Mutating a nanobody against a head decoration protein

An aspartate on a β-strand was the most distinctive residue of the site, meeting an arginine and two tyrosines of the starting nanobody. It belonged to the target, a head decoration protein from a Phycisphaerae bacterium. Every structure, gain, loss and neutral effect described here was computed rather than measured.

Target sequence: MTKRWIGAADVDITARGEQVVAHRSAATAVTDKVNVTSDGQTALAANADRICAVLVNDSDTDVYIKLGDTPAVGTGIKLNAYGGSFAITAANLYTGIVTAICASAEAKALLVTEF

Starting nanobody: QVQLVESGGGLVQAGDSLRLSCAASGRISSSYTLAWFRQAPGKEREFVAAIIWSDGKTYYADSVRGRFTISKDNAKNTVNLRMNSLKSEDTAIYYCAAGRIAYPDYIRNERNYNYWGQGTQVTVSS

Predicted structure:
Amino acid sequence: MTKRWIGAADVDITARGEQVVAHRSAATAVTDKVNVTSDGQTALAANADRICAVLVNDSDTDVYIKLGDTPAVGTGIKLNAYGGSFAITAANLYTGIVTAICASAEAKALLVTEF
Amino acid sequence: QVQLVESGGGLVQAGDSLRLSCAASGRISSSYTLAWFRQAPGKEREFVAAIIWSDGKTYYADSVRGRFTISKDNAKNTVNLRMNSLKSEDTAIYYCAAGRIAYPDYIRNERNYNYWGQGTQVTVSS
């Protein structure tokens, strides 16, 4: 295979001139329930191999998440009570820490899946 | 989901050493902090020591610093507490706990731990 320079980088091409791409996939996933309180929690640790994550607020109070920053009630990405959700996918891939917090001193369920 | 089972408790003399072990069934994610808490008869449950699974950083209650050592074994999926120079004041039920804690300042707060073992008794006689 002879690579041909096209602009700033070499790319693999098919015999028809199409760019070759490879999609990452996972054979396993990690599923957990995070007890979120007003103290703030790690919802997902940094994971360089992450290709997808889904976070779902399964509680009666709003949960606030942040990508890579200190969580605070009323800032970041708000997951509304009773099913508010956020997904990290190839379109918005982020491999760092995700933090979460809510206004309640009692633990509130945040459901997380990562692969 | 993490299930925690403590072992290694027993009756020992003051000045002795003892090793507690906490076996985790299921996968411990790098987001977890593992900790030991203890509860003496008639007292509130109190923090003893913690270890952050991802980087191995450790934290100790002042009453045990220098005497107790918390460690982890990634291959065996266990957390250990080596207790040296035991005192009668160390008599308690010792609980292993796991939680996802964003800030070290809250690592001592038992409400932030959502998985708990059933406890193992440590009795230190004089």

Numbering runs sequentially along each chain. All mutations were in the binder, and their contact partners in the target. The strand aspartate, target D32, met binder Y32 in the CDR1 loop and R100 and Y115 in CDR3. Other CDR3 residues surrounded a loop aspartate, target D39.

The first trial made R111->P in CDR3, removing an arginine that formed a salt bridge with target D39 and rested against A105. The mutation was predicted to be helpful, and the variant became the current lead. The backbones of binder P111 and Y113 now hydrogen-bonded to target N35, suggesting that proline's rigid ring favored a loop shape suited to that strand.

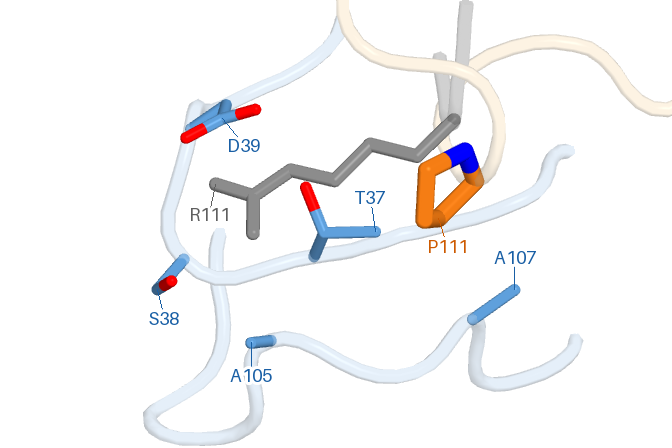
R111->P near target D39 and A105, with the old side chain gray, the new one orange and target residues blue. These views use one predicted model apiece and draw its polar contacts as dashes; only those that persist from model to model count as bonds in the text.

Trial 2 tested Y103->V in CDR3, where the tyrosine lay against target P71 and hydrogen-bonded to the T70 backbone. This was expected to reduce affinity. Valine only grazed target D39 and was probably too short to replace the ring, although binder A102 gained a backbone bond to target G40.

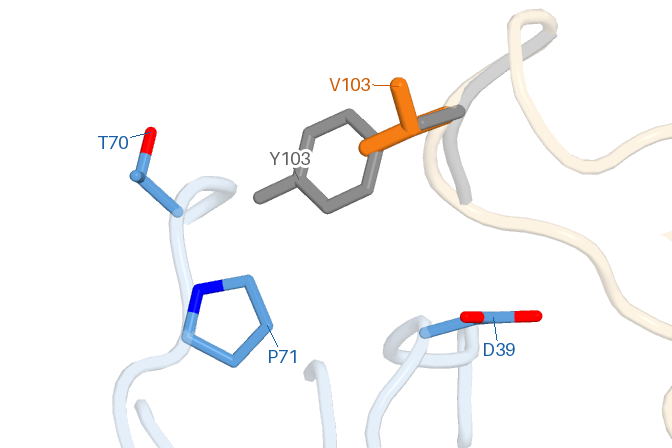
Y103->V beside target D39, T70 and P71.

Trial 3 combined R100->H, N109->T and N112->G in CDR3. The arginine had paired with target D32, covered V34 and T42, and bonded to the A43 backbone. Both asparagines hydrogen-bonded to target D39, and the second also to T37 and Q41. The result was a large predicted loss. No reliable binding arrangement emerged, so the damage could not be traced to one mutation.

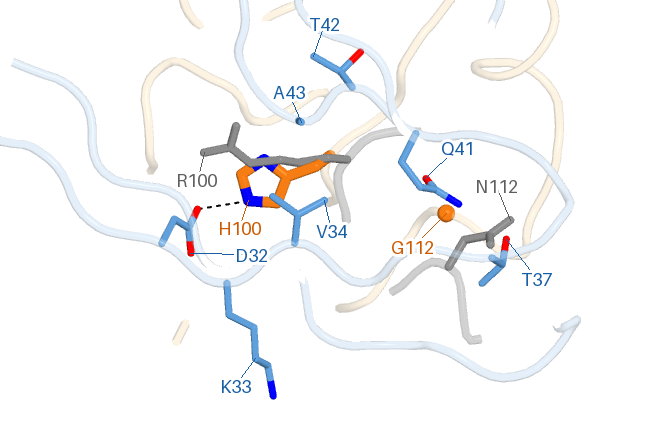
R100->H and N112->G near target D32, V34, T37 and Q41.

In trial 4, Y103->I, Y106->N and N112->Q altered the ring on target P71, another on D39, and the asparagine linking T37, D39 and Q41. The set was expected to hurt. The nanobody shifted, I103 and N106 made only glancing contact, and Q112 touched target D39 without the former hydrogen bonds. Binder Y32 and N109 also lost their bonds to the aspartates, which plausibly added to the cost.

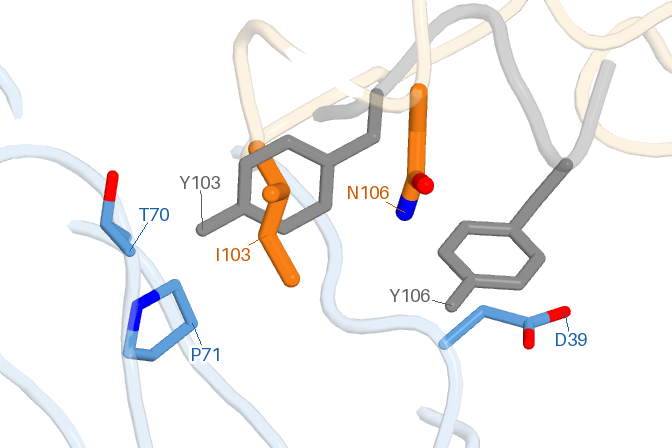
Y103->I and Y106->N beside target D39, T70 and P71.

Trial 5 introduced S29->F, R100->H and P111->D. The CDR1 serine had brushed target A45, the arginine paired with D32, and the proline backbone bonded to N35. The combination was predicted to diminish binding. The complex could not be modelled with confidence, though a new carboxylate near target D39 may have been unfavorable.

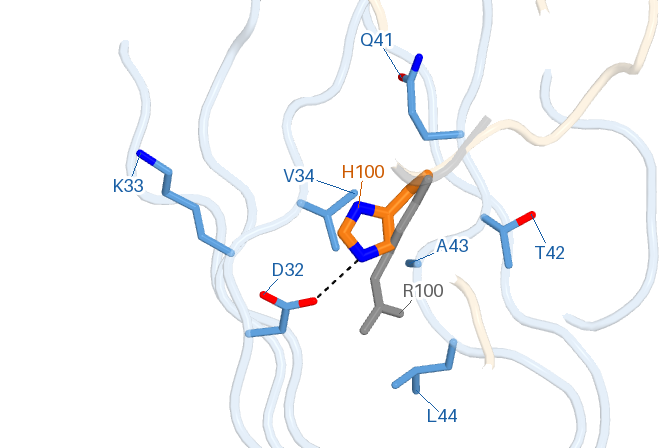
R100->H among target D32, V34 and T42.

Trial 6 made Y106->F, N114->G and Y115->D in CDR3, at residues touching target D39, the K33 backbone and N35, and D32, respectively. A predicted loss followed. F106 still lay against target D39, but G114 hardly reached N35, and D115 had no stable partner. Exchanging a hydrogen-bond donor to target D32 for a like charge was a plausible cause.

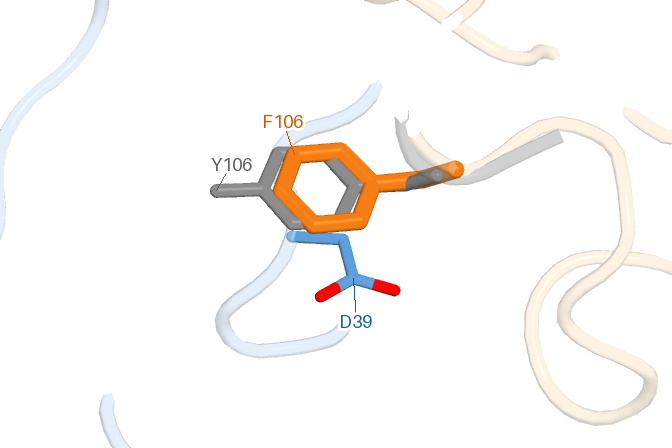
Y106->F beside target D39.

Trial 7 isolated N109->T, replacing an amide that hydrogen-bonded to target D39. It was predicted to be very harmful. The nanobody had no dependable placement, perhaps because the shorter, branched threonine could not keep that bond. This mutation alone could therefore have accounted for trial 3.

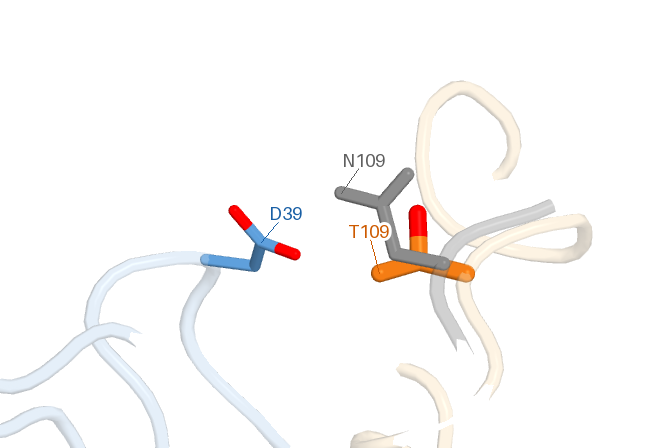
N109->T beside target D39.

Trial 8 joined S29->N, R100->H and N114->T, changing the serine near target A45, the arginine paired with D32, and the asparagine on K33 and N35. The set was expected to enhance affinity, and all three mutations entered the current lead. H100 hydrogen-bonded to target D32, contacted V34 and Q41, and paired backbones with T42. T114 lay against target K33 and N35 and bonded to the latter's backbone, while binder Y115 gained a bond to the target K33 backbone. With N29 making no lasting contact, a closer fit of CDR3 along the strands seemed the likeliest explanation.

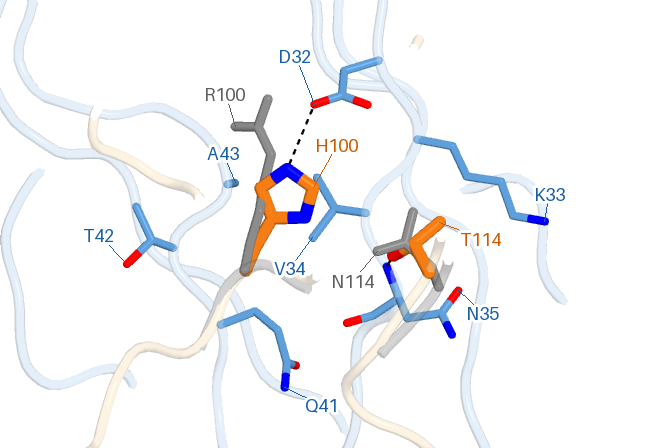
R100->H and N114->T along target D32, K33, N35 and T42.

Trial 9 applied Y106->K, N112->Q and T114->L to two residues contacting target D39 and the threonine bonded to N35. This was expected to reduce affinity sharply. No trustworthy structure resulted, but leucine lacks threonine's hydroxyl, and the longer glutamine may have fitted poorly.

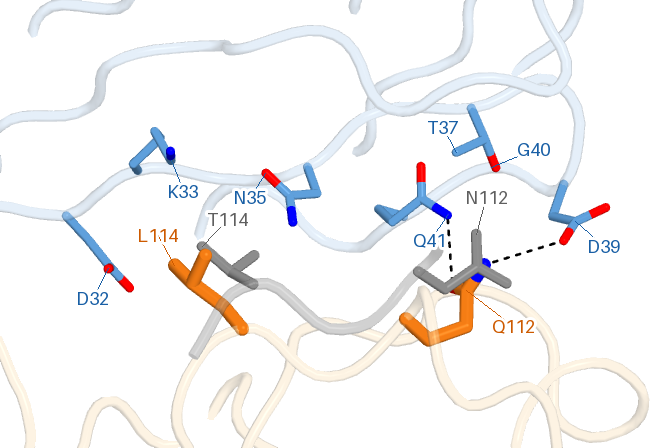
N112->Q and T114->L near target K33, N35, T37 and D39.

In trial 10, H100->N, A102->Q and N109->R replaced the histidine bonded to target D32, the alanine against Q41, and the asparagine bonded to D39. The mutations were predicted to be harmful. R109 gained a salt bridge to target D39 and Q102 reached T99, but N100 lacked the bond to D32, and binder Y103 left target P71. Those losses apparently outweighed the new contacts.

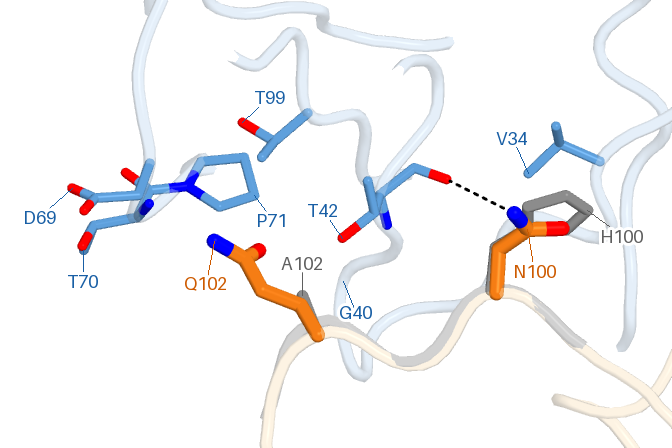
H100->N and A102->Q near target V34, T42, P71 and T99.

Trial 11 tested H100->Y, Y106->R and Y115->K, replacing two hydrogen-bond partners of target D32 and the ring on D39. The predicted loss was large. The modelled placement was too uncertain to give contacts, but positive charge alone seemed a poor substitute for the tyrosines beside these aspartates.

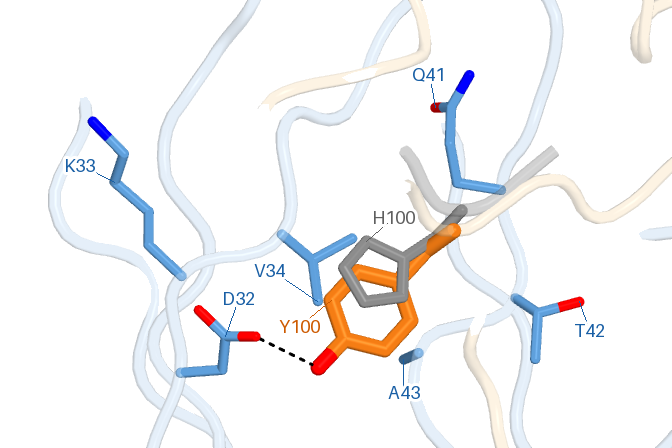
H100->Y among target D32, V34 and T42.

Trial 12 made A102->S, Y103->L and P111->I at residues touching target Q41, P71 and N35, respectively. These were expected to hurt badly. No convincing complex formed in the model, possibly because both the aromatic contact and the proline's constraint were gone.

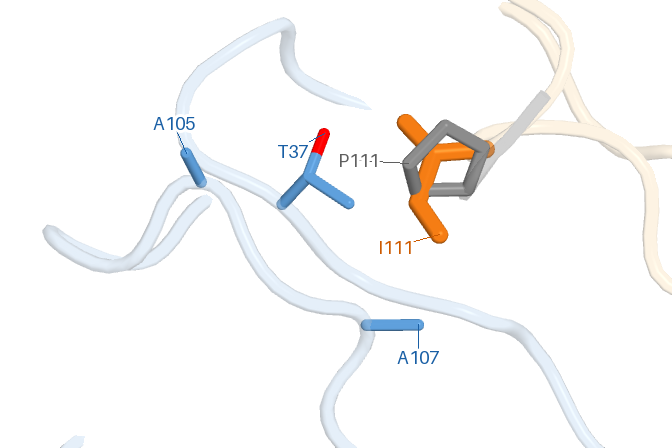
P111->I near target T37, A105 and A107.

Trial 13 used T114->G to remove the side chain lying on target K33 and N35. The mutation was predicted to be harmless but offered no clear gain, so the current lead kept threonine. Glycine scarcely contacted target N35, implying that this side chain contributed little.

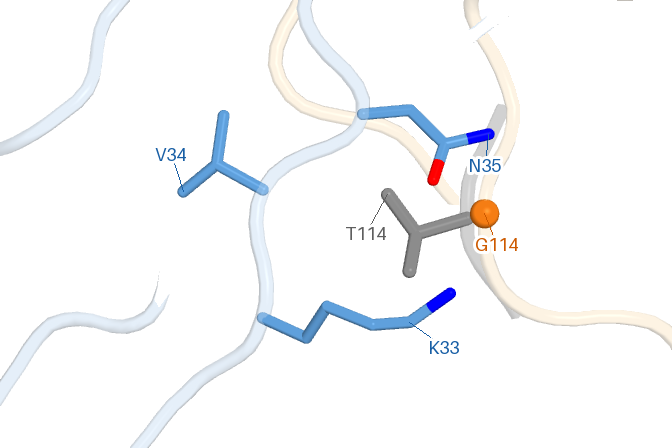
T114->G beside target K33, V34 and N35.

Trial 14 combined I101->F, A102->V and P111->A. The CDR3 isoleucine had skimmed target T42, the alanine rested on Q41, and the proline bonded to N35. The set was predicted to diminish binding greatly. New contacts could not be assigned, leaving crowding and a looser loop as conjectures.

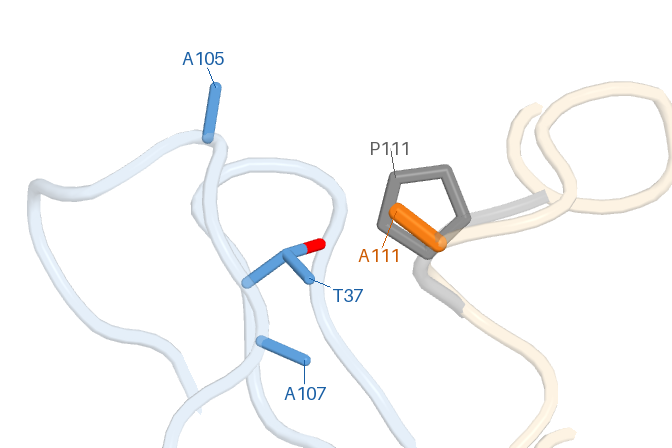
P111->A, overlaid on the earlier design's pose, near target T37, A105 and A107.

Trial 15 introduced S31->E, Y32->I and A102->G. The CDR1 serine had sat against target T42 and A45, the tyrosine bonded to D32, and the alanine touched Q41. A steep predicted loss resulted. The binding geometry was unresolved, although isoleucine could not supply the tyrosine's bond, and glutamate may have been repelled by the acidic site.

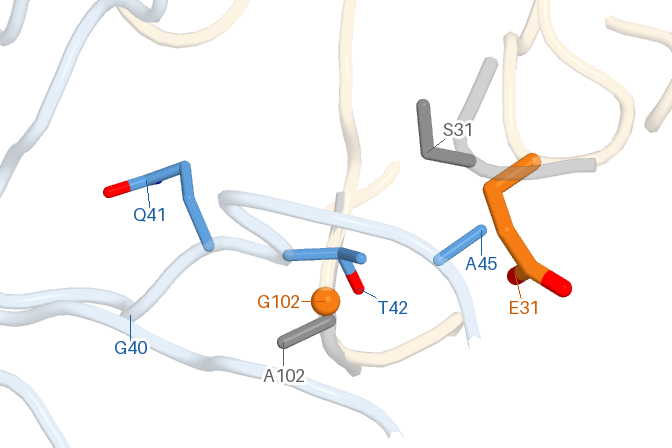
S31->E and A102->G near target Q41, T42 and A45.

Trial 16 made N29->R, S30->Y and N112->G. In CDR1, N29 had no steady partner and S30 brushed target A45, whereas binder N112 bonded to target T37, D39 and Q41. The combination was predicted to boost binding and became the current lead. R29 formed salt bridges with target D32 and E114 and lay against V30, while binder Y32 settled onto target D32. Y30 and G112 made only faint contact. The new charge pairs probably outweighed the lost hydrogen bonds, though none of these mutations was tested alone.

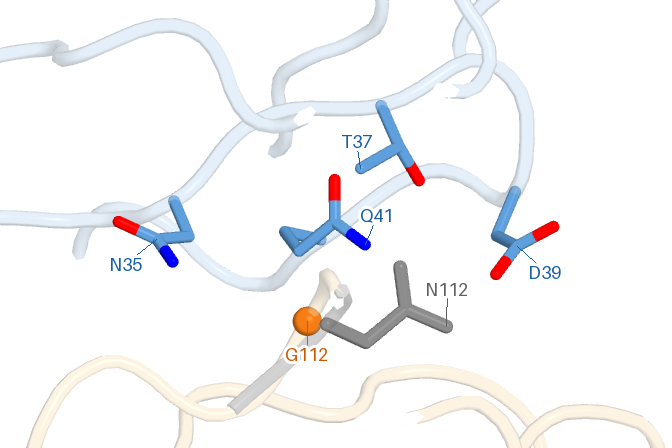
N112->G near target N35, T37, D39 and Q41.

That variant was the best overall, a large predicted gain over the start, with an interface modelled at moderate confidence. It carried S29->R, S30->Y, R100->H, R111->P, N112->G and N114->T.

Final sequence: QVQLVESGGGLVQAGDSLRLSCAASGRIRYSYTLAWFRQAPGKEREFVAAIIWSDGKTYYADSVRGRFTISKDNAKNTVNLRMNSLKSEDTAIYYCAAGHIAYPDYIRNEPGYTYWGQGTQVTVSS

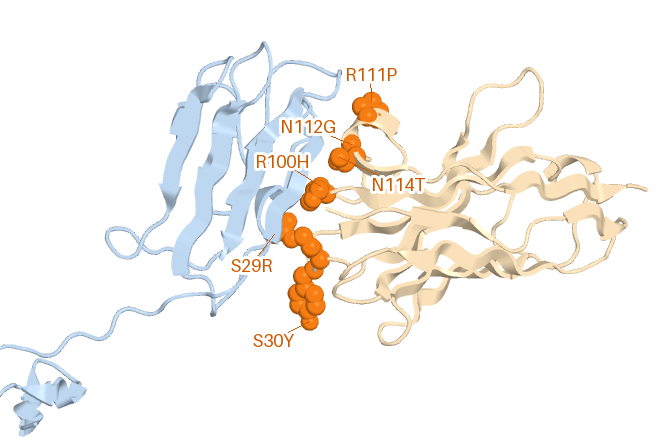
The final complex, with the target pale blue, the binder pale orange and side chains differing from the start as orange spheres.

Taken together, the predictions favored surrounding target D32 with hydrogen-bonding rings at binder Y32, H100 and Y115, plus an arginine at 29 that also reached target E114. They favored asparagine at binder 109 and an aromatic ring at 106 against target D39, tyrosine at 103 against target P71, and proline at 111 for backbone bonding to target N35. Single mutations supported the choices at 103, 109 and 111, while the others rested on combinations. Binder position 114 tolerated glycine, as did 112 in one combination. The predictions disfavored short, branched side chains at 103 and 109 and, less certainly, acidic residues at 31, 111 or 115, glutamine at 112, and replacing the small alanine at 102.